# Designing a minibinder for a WXG100 family protein

The target is a WXG100 family type VII secretion target from Chloroflexota.

Target sequence: MTEITVVDFNATESGAMTLIDVFENLQKQIAMIAFAMDHISETGRGEWIEALQDDMENLMDQIDNASVVAVELSEFLLNMVVTFRGYLTVDDDFGEDF

Starting binder: SINKELRRMVEEAAEQLEREVRENAGGNPELLRKVEEAKEAFLSIIDRVERIQKKLAAFRKEQGEADGGEEEEEEEEEEEEEEEEQ

Modelled complex:
């Protein structure tokens, strides 16, 4: 087996991007929930709506926490990829497309 | 259901990242812990989203309105997945 080939950079990046995709989908679902809750608030029953709003606030806190964790993990993994690339390409950077 | 698919994606991504850390970063325990932490954070979020969606659907049924998020198919999860919600 090759030497560690290090790091299958594509696989690592792919896993991180999958988590980002999940996070983005969750954000979209949360926006739809917030929109629905606005409608219910107009017609609402006080205690039921308060419990639901409290649950939503907890969700937003969980999202904030998860986004911090996801960003830290992504930066850590990507920093690992960039560091290996820096060691392999001595000088570089040119010729990107566009 | 989309929540079931999202859970699957999170679990698969976490397993893939853990495998990469073990094979290519020496099994760095801090990285493994961060992968696990991210997995659990995402799964917990998905669980809460689903619970809120069920509460909203129940509330709208009680008012006699069928809503655009109706039913989402919580078909099989109710019996196995446990009843996190009330």
């Amino acid at each position: 087996m090759t030497e560690i080939t290090v790091v299958d950079f594509n696989a690592t990046e792919s896993g991180a991007m999958t988590l980002i995709d999940v996070f983005e989908n969750l954000q979209k679902q949360i926006a739809m929930i917030a929109f629905a809750m606005d409608h219910i608030s107009e017609t609402g029953r006080g205690e039921w709506i308060e419990a639901l709003q409290d649950d939503m606030e907890n969700l937003m806190d969980q999202i904030d926490n998860a986004s911090v964790v996801a960003v830290e993990l992504s930066e850590f993994l990507l920093n690992m990829v960039v560091t290996f690339r820096g060691y392999l390409t001595v000088d570089d950077d040119f010729g990107e497309d566009f | 259901s989309i929540n079931k698919e999202l859970r699957r994606m999170v679990e698969e991504a976490a397993e893939q990242l853990e495998r990469e850390v073990r094979e290519n970063a020496g099994g760095n325990p801090e990285l493994l812990r961060k992968v696990e932490e991210a997995k659990e954070a995402f799964l917990s979020i998905i669980d809460r989203v689903e619970r809120i969606q069920k509460k909203l659907a129940a509330f709208r049924k009680e008012q006699g309105e069928a809503d655009g998020g109706e039913e989402e198919e919580e078909e099989e999860e109710e019996e196995e997945e446990e009843e996190e919600e009330q």

All structures and binding effects described here are computed predictions, not measurements.

## Variant 1

Problem: In the binder's first helix, Leu17 packs against target Thr12, Gly15 and Leu77, while Glu20 touches target Ala11 and lies near the like-charged Asp8. What do L17M and E20D do?

Solution: Predicted binding improves, making this the running best. Met17 meets target Gly15, Ala16 and Leu73, and Asp20 hydrogen-bonds to target Thr12. Either the flexible methionine or the shorter acid may fit better.

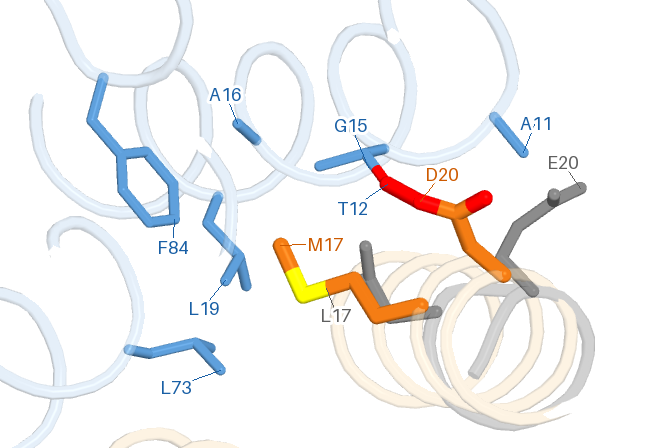
L17M and E20D near target Thr12, Gly15 and Leu73, with old side chains gray, new ones orange and target residues blue. Only one of the repeated predictions is pictured each time, with dashes for its possible hydrogen bonds; the discussion ignores those that don't recur across predictions.

## Variant 2

Problem: Binder Leu6 rests on target Val22, Asn25 and Leu26; Glu65, in the second helix, grazes target His39 and Thr43. How does L6W with E65A fare?

Solution: It ranks lower and is dropped. Trp6 trades target Val22 for Gln29, and Ala65 makes no lasting contact. The large ring may suit this patch less well than leucine.

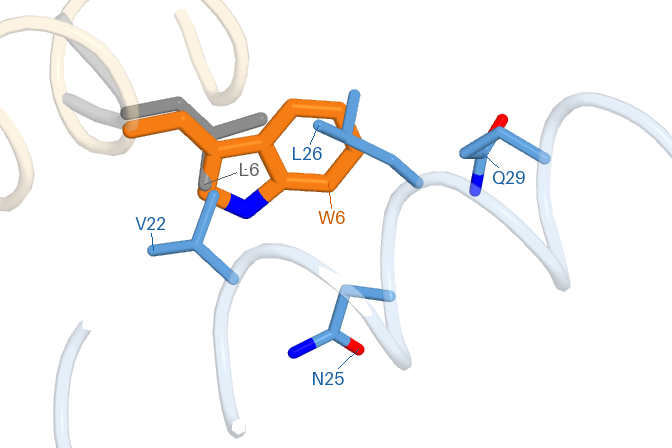
L6W beside target Val22, Asn25, Leu26 and Gln29.

## Variant 3

Problem: Binder Met17 touches target Gly15, Ala16 and Leu73. Arg48, in the second helix, forms a salt bridge with target Asp55 and a hydrogen bond with Gln62. What follows from M17F and R48F?

Solution: The variant underperforms badly in silico and is discarded. No reliable complex emerges, so crowding by either rigid ring is only a guess.

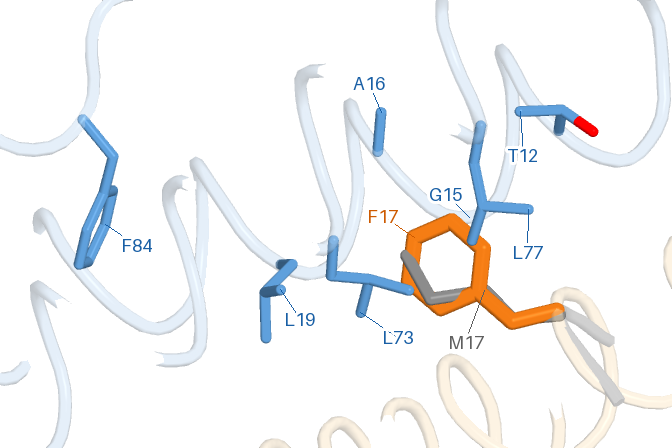
M17F among target Gly15, Ala16, Leu19 and Leu73.

## Variant 4

Problem: Binder Ala25, in a loop, has no lasting target contact, and Arg48 still pairs with target Asp55. What is the effect of A25L and R48T?

Solution: The predicted effect is positive, and both changes are kept. Leu25 reaches target Val7 and Phe9. Thr48 gives up the salt bridge but still touches target Leu59 and hydrogen-bonds to Gln62. Added nonpolar contact at the loop may help, though neither change is isolated.

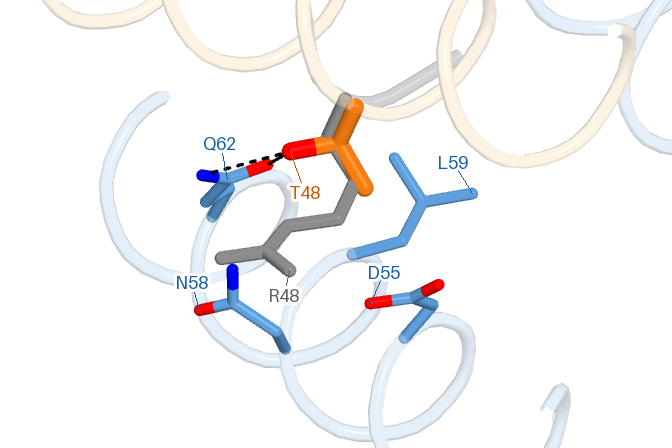
R48T beside target Asp55, Leu59 and Gln62.

## Variant 5

Problem: In the binder's second helix, Gln53 hydrogen-bonds to target Gln29, and Phe59 lies against target Ile40, Arg45 and Trp48. How do Q53R and F59M compare with the running best?

Solution: Predicted binding is essentially unchanged, so neither is adopted. Arg53 keeps the hydrogen bond and adds target Ile33, while Met59 touches target Trp48 and Leu52. Methionine seems an adequate nonpolar substitute.

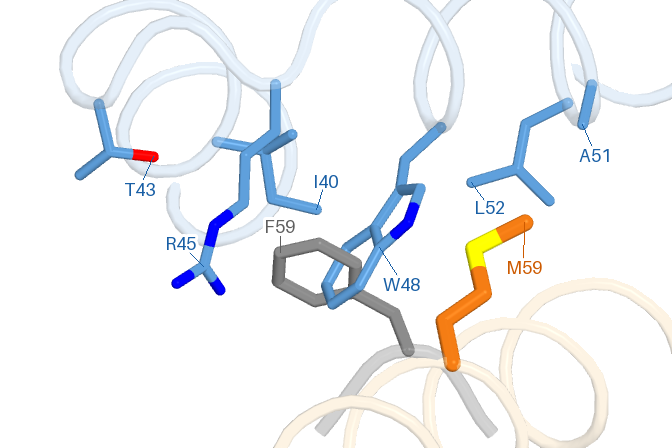
F59M near target Ile40, Trp48 and Leu52.

## Variant 6

Problem: Binder Ile2 only brushes target Asn25 and Gln29, while Phe59 covers target Ile40, Arg45 and Trp48. What happens with I2F and F59R?

Solution: This is a poorer predicted binder and is set aside. Phe2 meets target Gln29, but Arg59 retains only target Trp48. A positive charge is probably unwelcome on a largely nonpolar patch beside target Arg45.

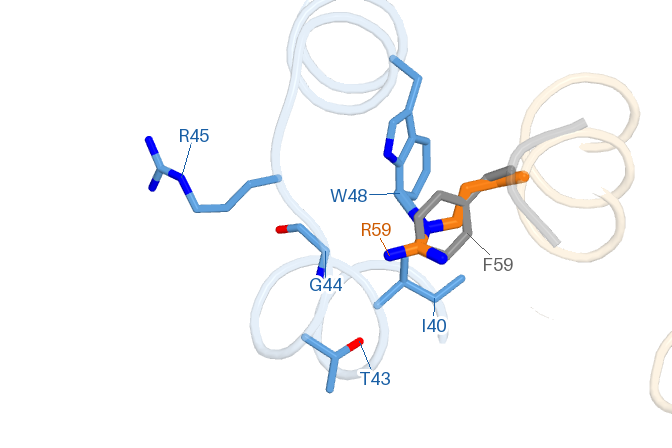
F59R near target Ile40, Arg45 and Trp48.

## Variant 7

Problem: Binder Leu6 and Ile45 both touch target Leu26 from different helices, and Ile45 also meets target Gln62 and Ile63. What do L6A and I45H do?

Solution: Predicted binding is sharply reduced, and the running best stands. The complex cannot be modelled with confidence. Lost packing at position 6 or a polar ring at 45 could be responsible.

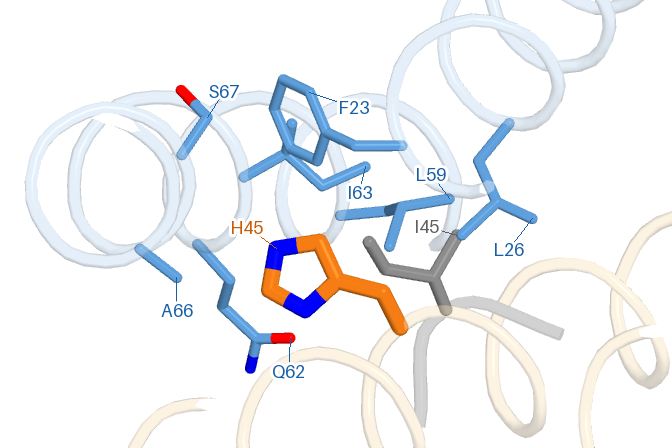
I45H among target Leu26, Leu59, Gln62 and Ile63.

## Variant 8

Problem: Binder Ser44 skims target Gln62, and Phe59 sits on target Ile40, Arg45 and Trp48. Where does S44A with F59I rank?

Solution: It ranks about level and is not kept. Ala44 stays marginal, while Ile59 contacts target Ile40, Trp48 and Leu52. This patch apparently does not require an aromatic ring.

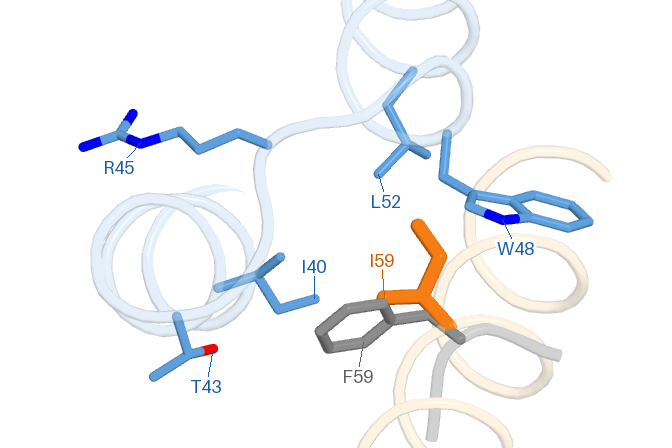
F59I beside target Ile40, Trp48 and Leu52.

## Variant 9

Problem: Binder Ile52 nestles against target Ile33, Asp55 and Met56. Further along the helix, Glu62 forms a salt bridge with target Arg45 and a hydrogen bond with Trp48. What comes of I52Q and E62A?

Solution: The predicted effect is negative, so both are dropped. Gln52 touches only target Leu59, Ala62 loses both polar links, and binder Arg51 loses its salt bridge to target Asp55. Poorer nonpolar packing or the missing polar links could each explain the decline.

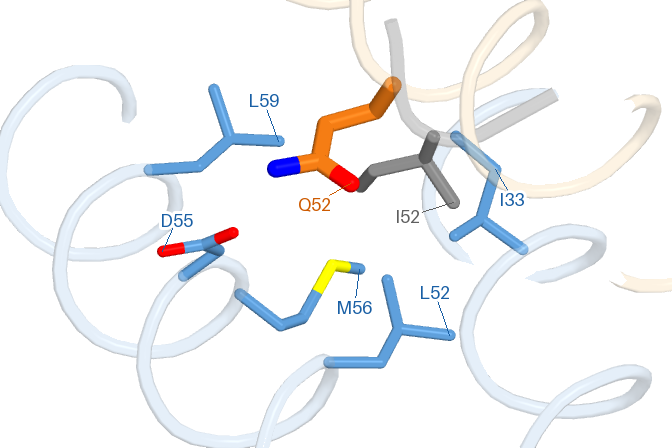
I52Q among target Ile33, Asp55, Met56 and Leu59.

## Variant 10

Problem: In the binder's second helix, Leu31 leans on target Phe76, and Leu56 on target Ile33 and Ala36. How do L31D and L56T fare?

Solution: They perform much like the running best in silico and are not adopted. Asp31 still touches target Phe76, and Thr56 meets target Ala36 and Leu52. Neither leucine appears essential.

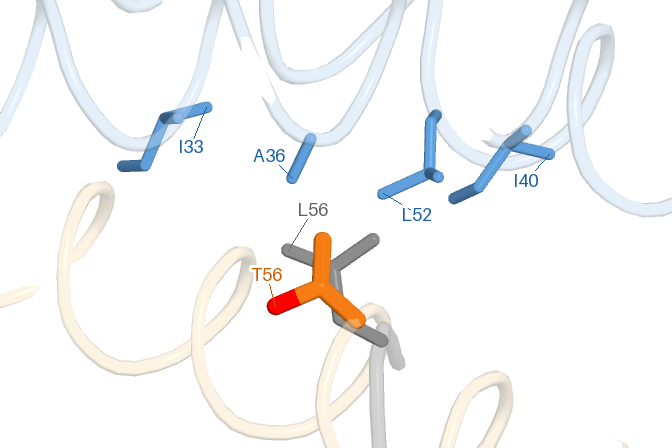
L56T near target Ile33, Ala36 and Leu52.

## Variant 11

Problem: Binder Met9, in the first helix, contacts target Thr18 and Val22; Val49, in the second, contacts target Gln29 and Leu59. What is the effect of M9S and V49A?

Solution: The variant ranks far lower and is discarded. No dependable binding arrangement is predicted. Both changes remove nonpolar surface, which plausibly undermines the packing of the two helices on the target.

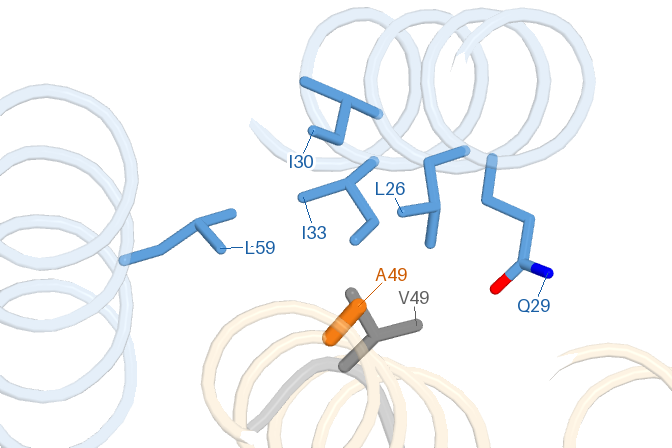
V49A near target Leu26, Gln29 and Leu59.

## Variant 12

Problem: Binder Ala41 faces target Ala66 from the second helix, and Val49 touches target Gln29 and Leu59. What do A41W and V49M do?

Solution: Predicted binding is reduced, and neither is kept. Trp41 spreads over target Gln62, Asn65, Ala66 and Val69, while Met49 trades target Leu59 for Leu26. The salt bridge from binder Arg51 to target Asp55 disappears, suggesting that the added bulk disturbs the fit.

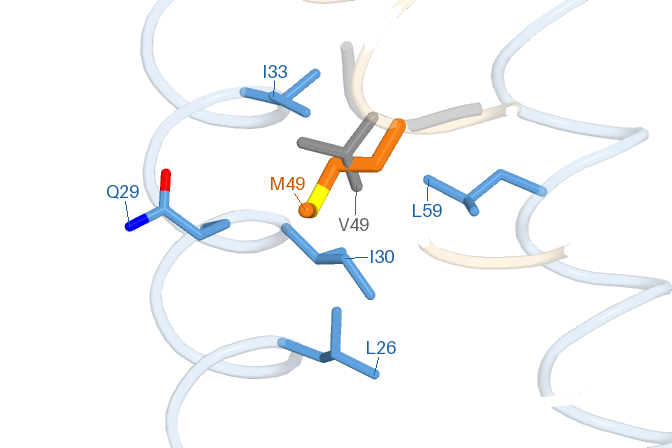
V49M near target Leu26, Gln29 and Leu59.

## Variant 13

Problem: Binder Leu56 touches target Ile33 and Ala36; a turn away, Phe59 touches target Ile40, Arg45 and Trp48. How does L56F with F59W compare?

Solution: It underperforms in silico, leaving the running best in place. Phe56 meets target Ala36, Met37, Ile40 and Leu52, and Trp59 keeps Ile40 and Trp48. However, binder Glu62 loses its links to target Arg45 and Trp48. The larger rings may displace this stretch of helix.

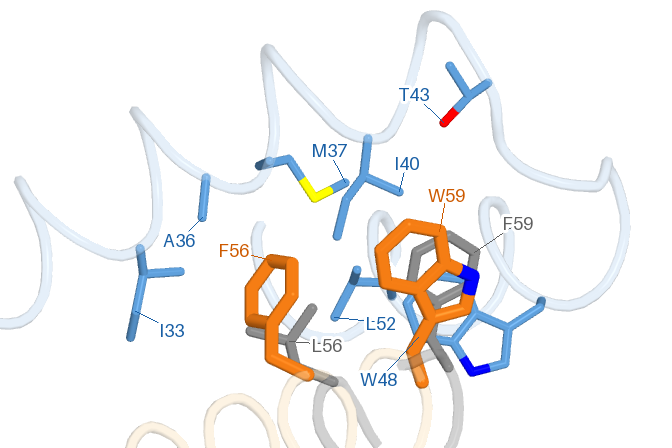
L56F and F59W among target Ala36, Met37, Ile40 and Trp48.

## Variant 14

Problem: Binder Leu31 rests on target Phe76, and Ile45 on target Leu26, Gln62 and Ile63. What follows from L31A and I45A?

Solution: This is a better predicted binder and becomes the running best. Ala31 keeps target Phe76, while Ala45 barely reaches the target. Binder Leu25, Asn28 and Glu30 gain contacts with target Phe84, Met80 and Phe76, respectively. Smaller side chains may let the helix and loop settle more closely.

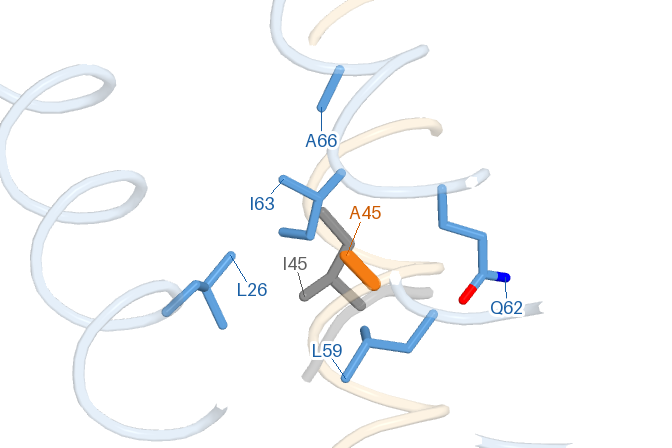
I45A near target Leu26, Leu59, Gln62 and Ile63.

## Variant 15

Problem: Binder Leu6 now touches target Val22 and Asn25, while Val35, in the second helix, touches target Leu73. What happens with L6M and V35T?

Solution: The predicted effect is neutral, so neither is carried forward. Met6 adds target Leu26, while Thr35 only grazes target Leu73. A small gain and loss may cancel, or both changes may simply be tolerated.

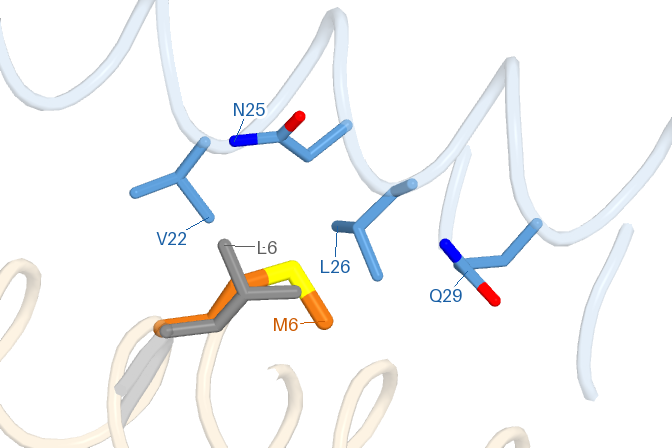
L6M beside target Val22, Asn25 and Leu26.

## Variant 16

Problem: Neither binder Glu11, in the first helix, nor Gln63, in the second, has a lasting target contact. What do E11R and Q63L do?

Solution: The variant outperforms the running best in silico and replaces it. Leu63 packs against target Trp48, and binder Phe59 gains target Leu52. Extending nonpolar cover over the tryptophan is a likely reason. Arg11 makes no lasting contact, though an indirect contribution remains possible.

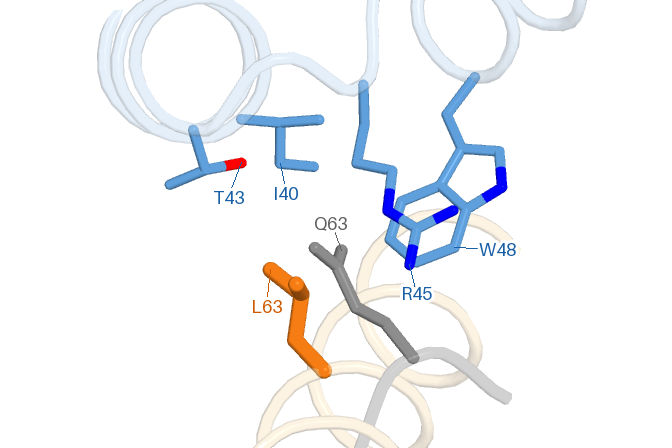
Q63L near target Ile40, Arg45 and Trp48.

## Variant 17

Problem: Binder Ile2 brushes target Asn25 and Gln29, and Gln53 hydrogen-bonds to target Gln29. Where does I2E with Q53F rank?

Solution: It roughly ties with the running best, which stays. Glu2 hydrogen-bonds to target Asn25, and Phe53 lies on target Gln29, Met32 and Ile33. The new contacts may merely make up for the lost hydrogen bond.

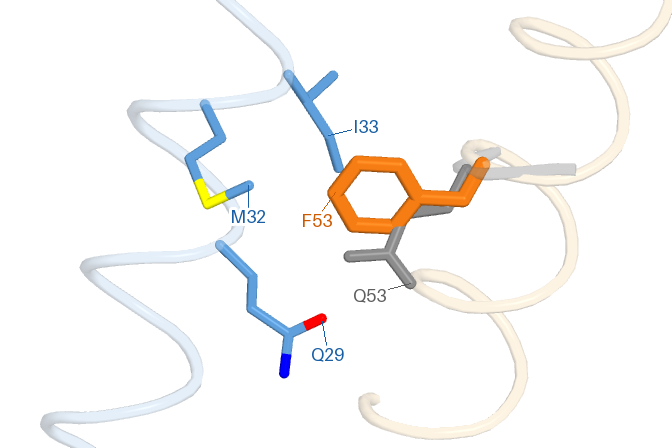
Q53F beside target Gln29, Met32 and Ile33.

## Variant 18

Problem: Binder Ile2 remains at the fringe, while Lys34, in the second helix, forms a salt bridge with target Glu72 and touches Leu73 and Phe76. What is the effect of I2E and K34R?

Solution: Predicted binding holds about steady, and neither is adopted. Glu2 barely reaches the target here. Arg34 keeps the salt bridge and target Phe76, so either positive side chain seems to serve.

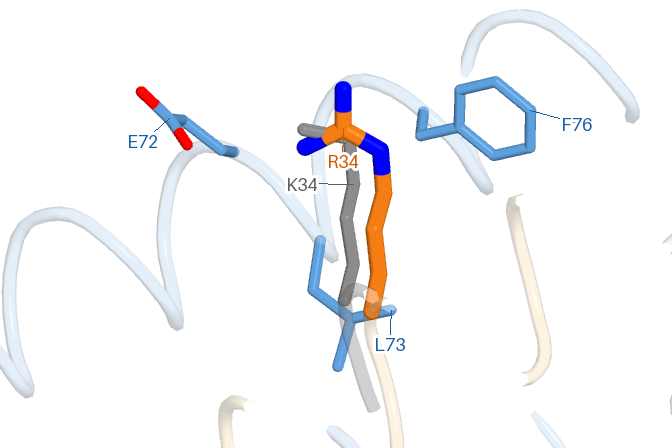
K34R beside target Glu72, Leu73 and Phe76.

## What this target wants from a binder

The overall best is variant 16, which carries E11R, L17M, E20D, A25L, L31A, I45A, R48T and Q63L. It ranks far above the starting design, and its interface is predicted with confidence.

Final binder: SINKELRRMVREAAEQMERDVRENLGGNPEALRKVEEAKEAFLSAIDTVERIQKKLAAFRKELGEADGGEEEEEEEEEEEEEEEEQ

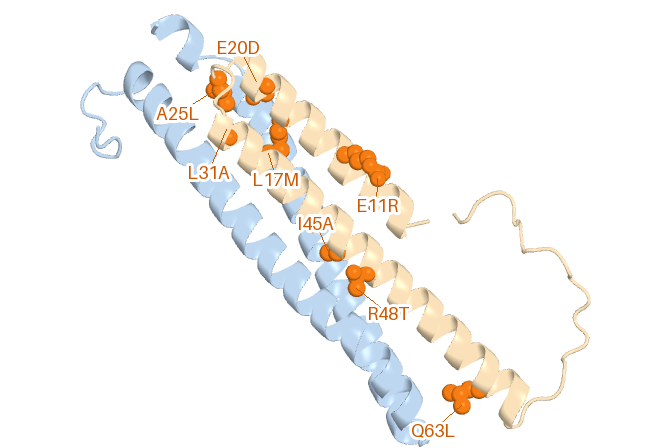
The final complex, with the target pale blue, the binder pale orange and side chains that differ from the start as orange spheres.

The predictions favor two helices presenting mostly medium-sized nonpolar side chains, although paired changes leave individual credit uncertain. In the binder's first helix, Leu6, Met9, Val10, Ala13 and Met17 cover the surface around target Leu19 and Val22. In the second, Phe42 meets target Leu19 and Phe23, while Val49 and Ile52 meet target Leu59. At one end, binder Leu25 reaches target Met80; at the other, Leu63 and Phe59 cover target Trp48, with methionine or isoleucine also tolerated at 59.

Between these contacts, the predictions favor compact residues: alanine at binder positions 31, 41 and 45, and threonine at 48, hydrogen-bonded to target Gln62. Binder Asp20 hydrogen-bonds to target Thr12, and positive side chains at 34, 51 and 55 pair with target Glu72 or Asp55.

The lower-ranking variants argue against large rings at binder positions 6, 17, 41, 48, 56 and 59 in the combinations tried, against shrinking 6, 9 or 49, and against polar or charged replacements at 45, 52 or 59. A close fit appears to matter more than added bulk.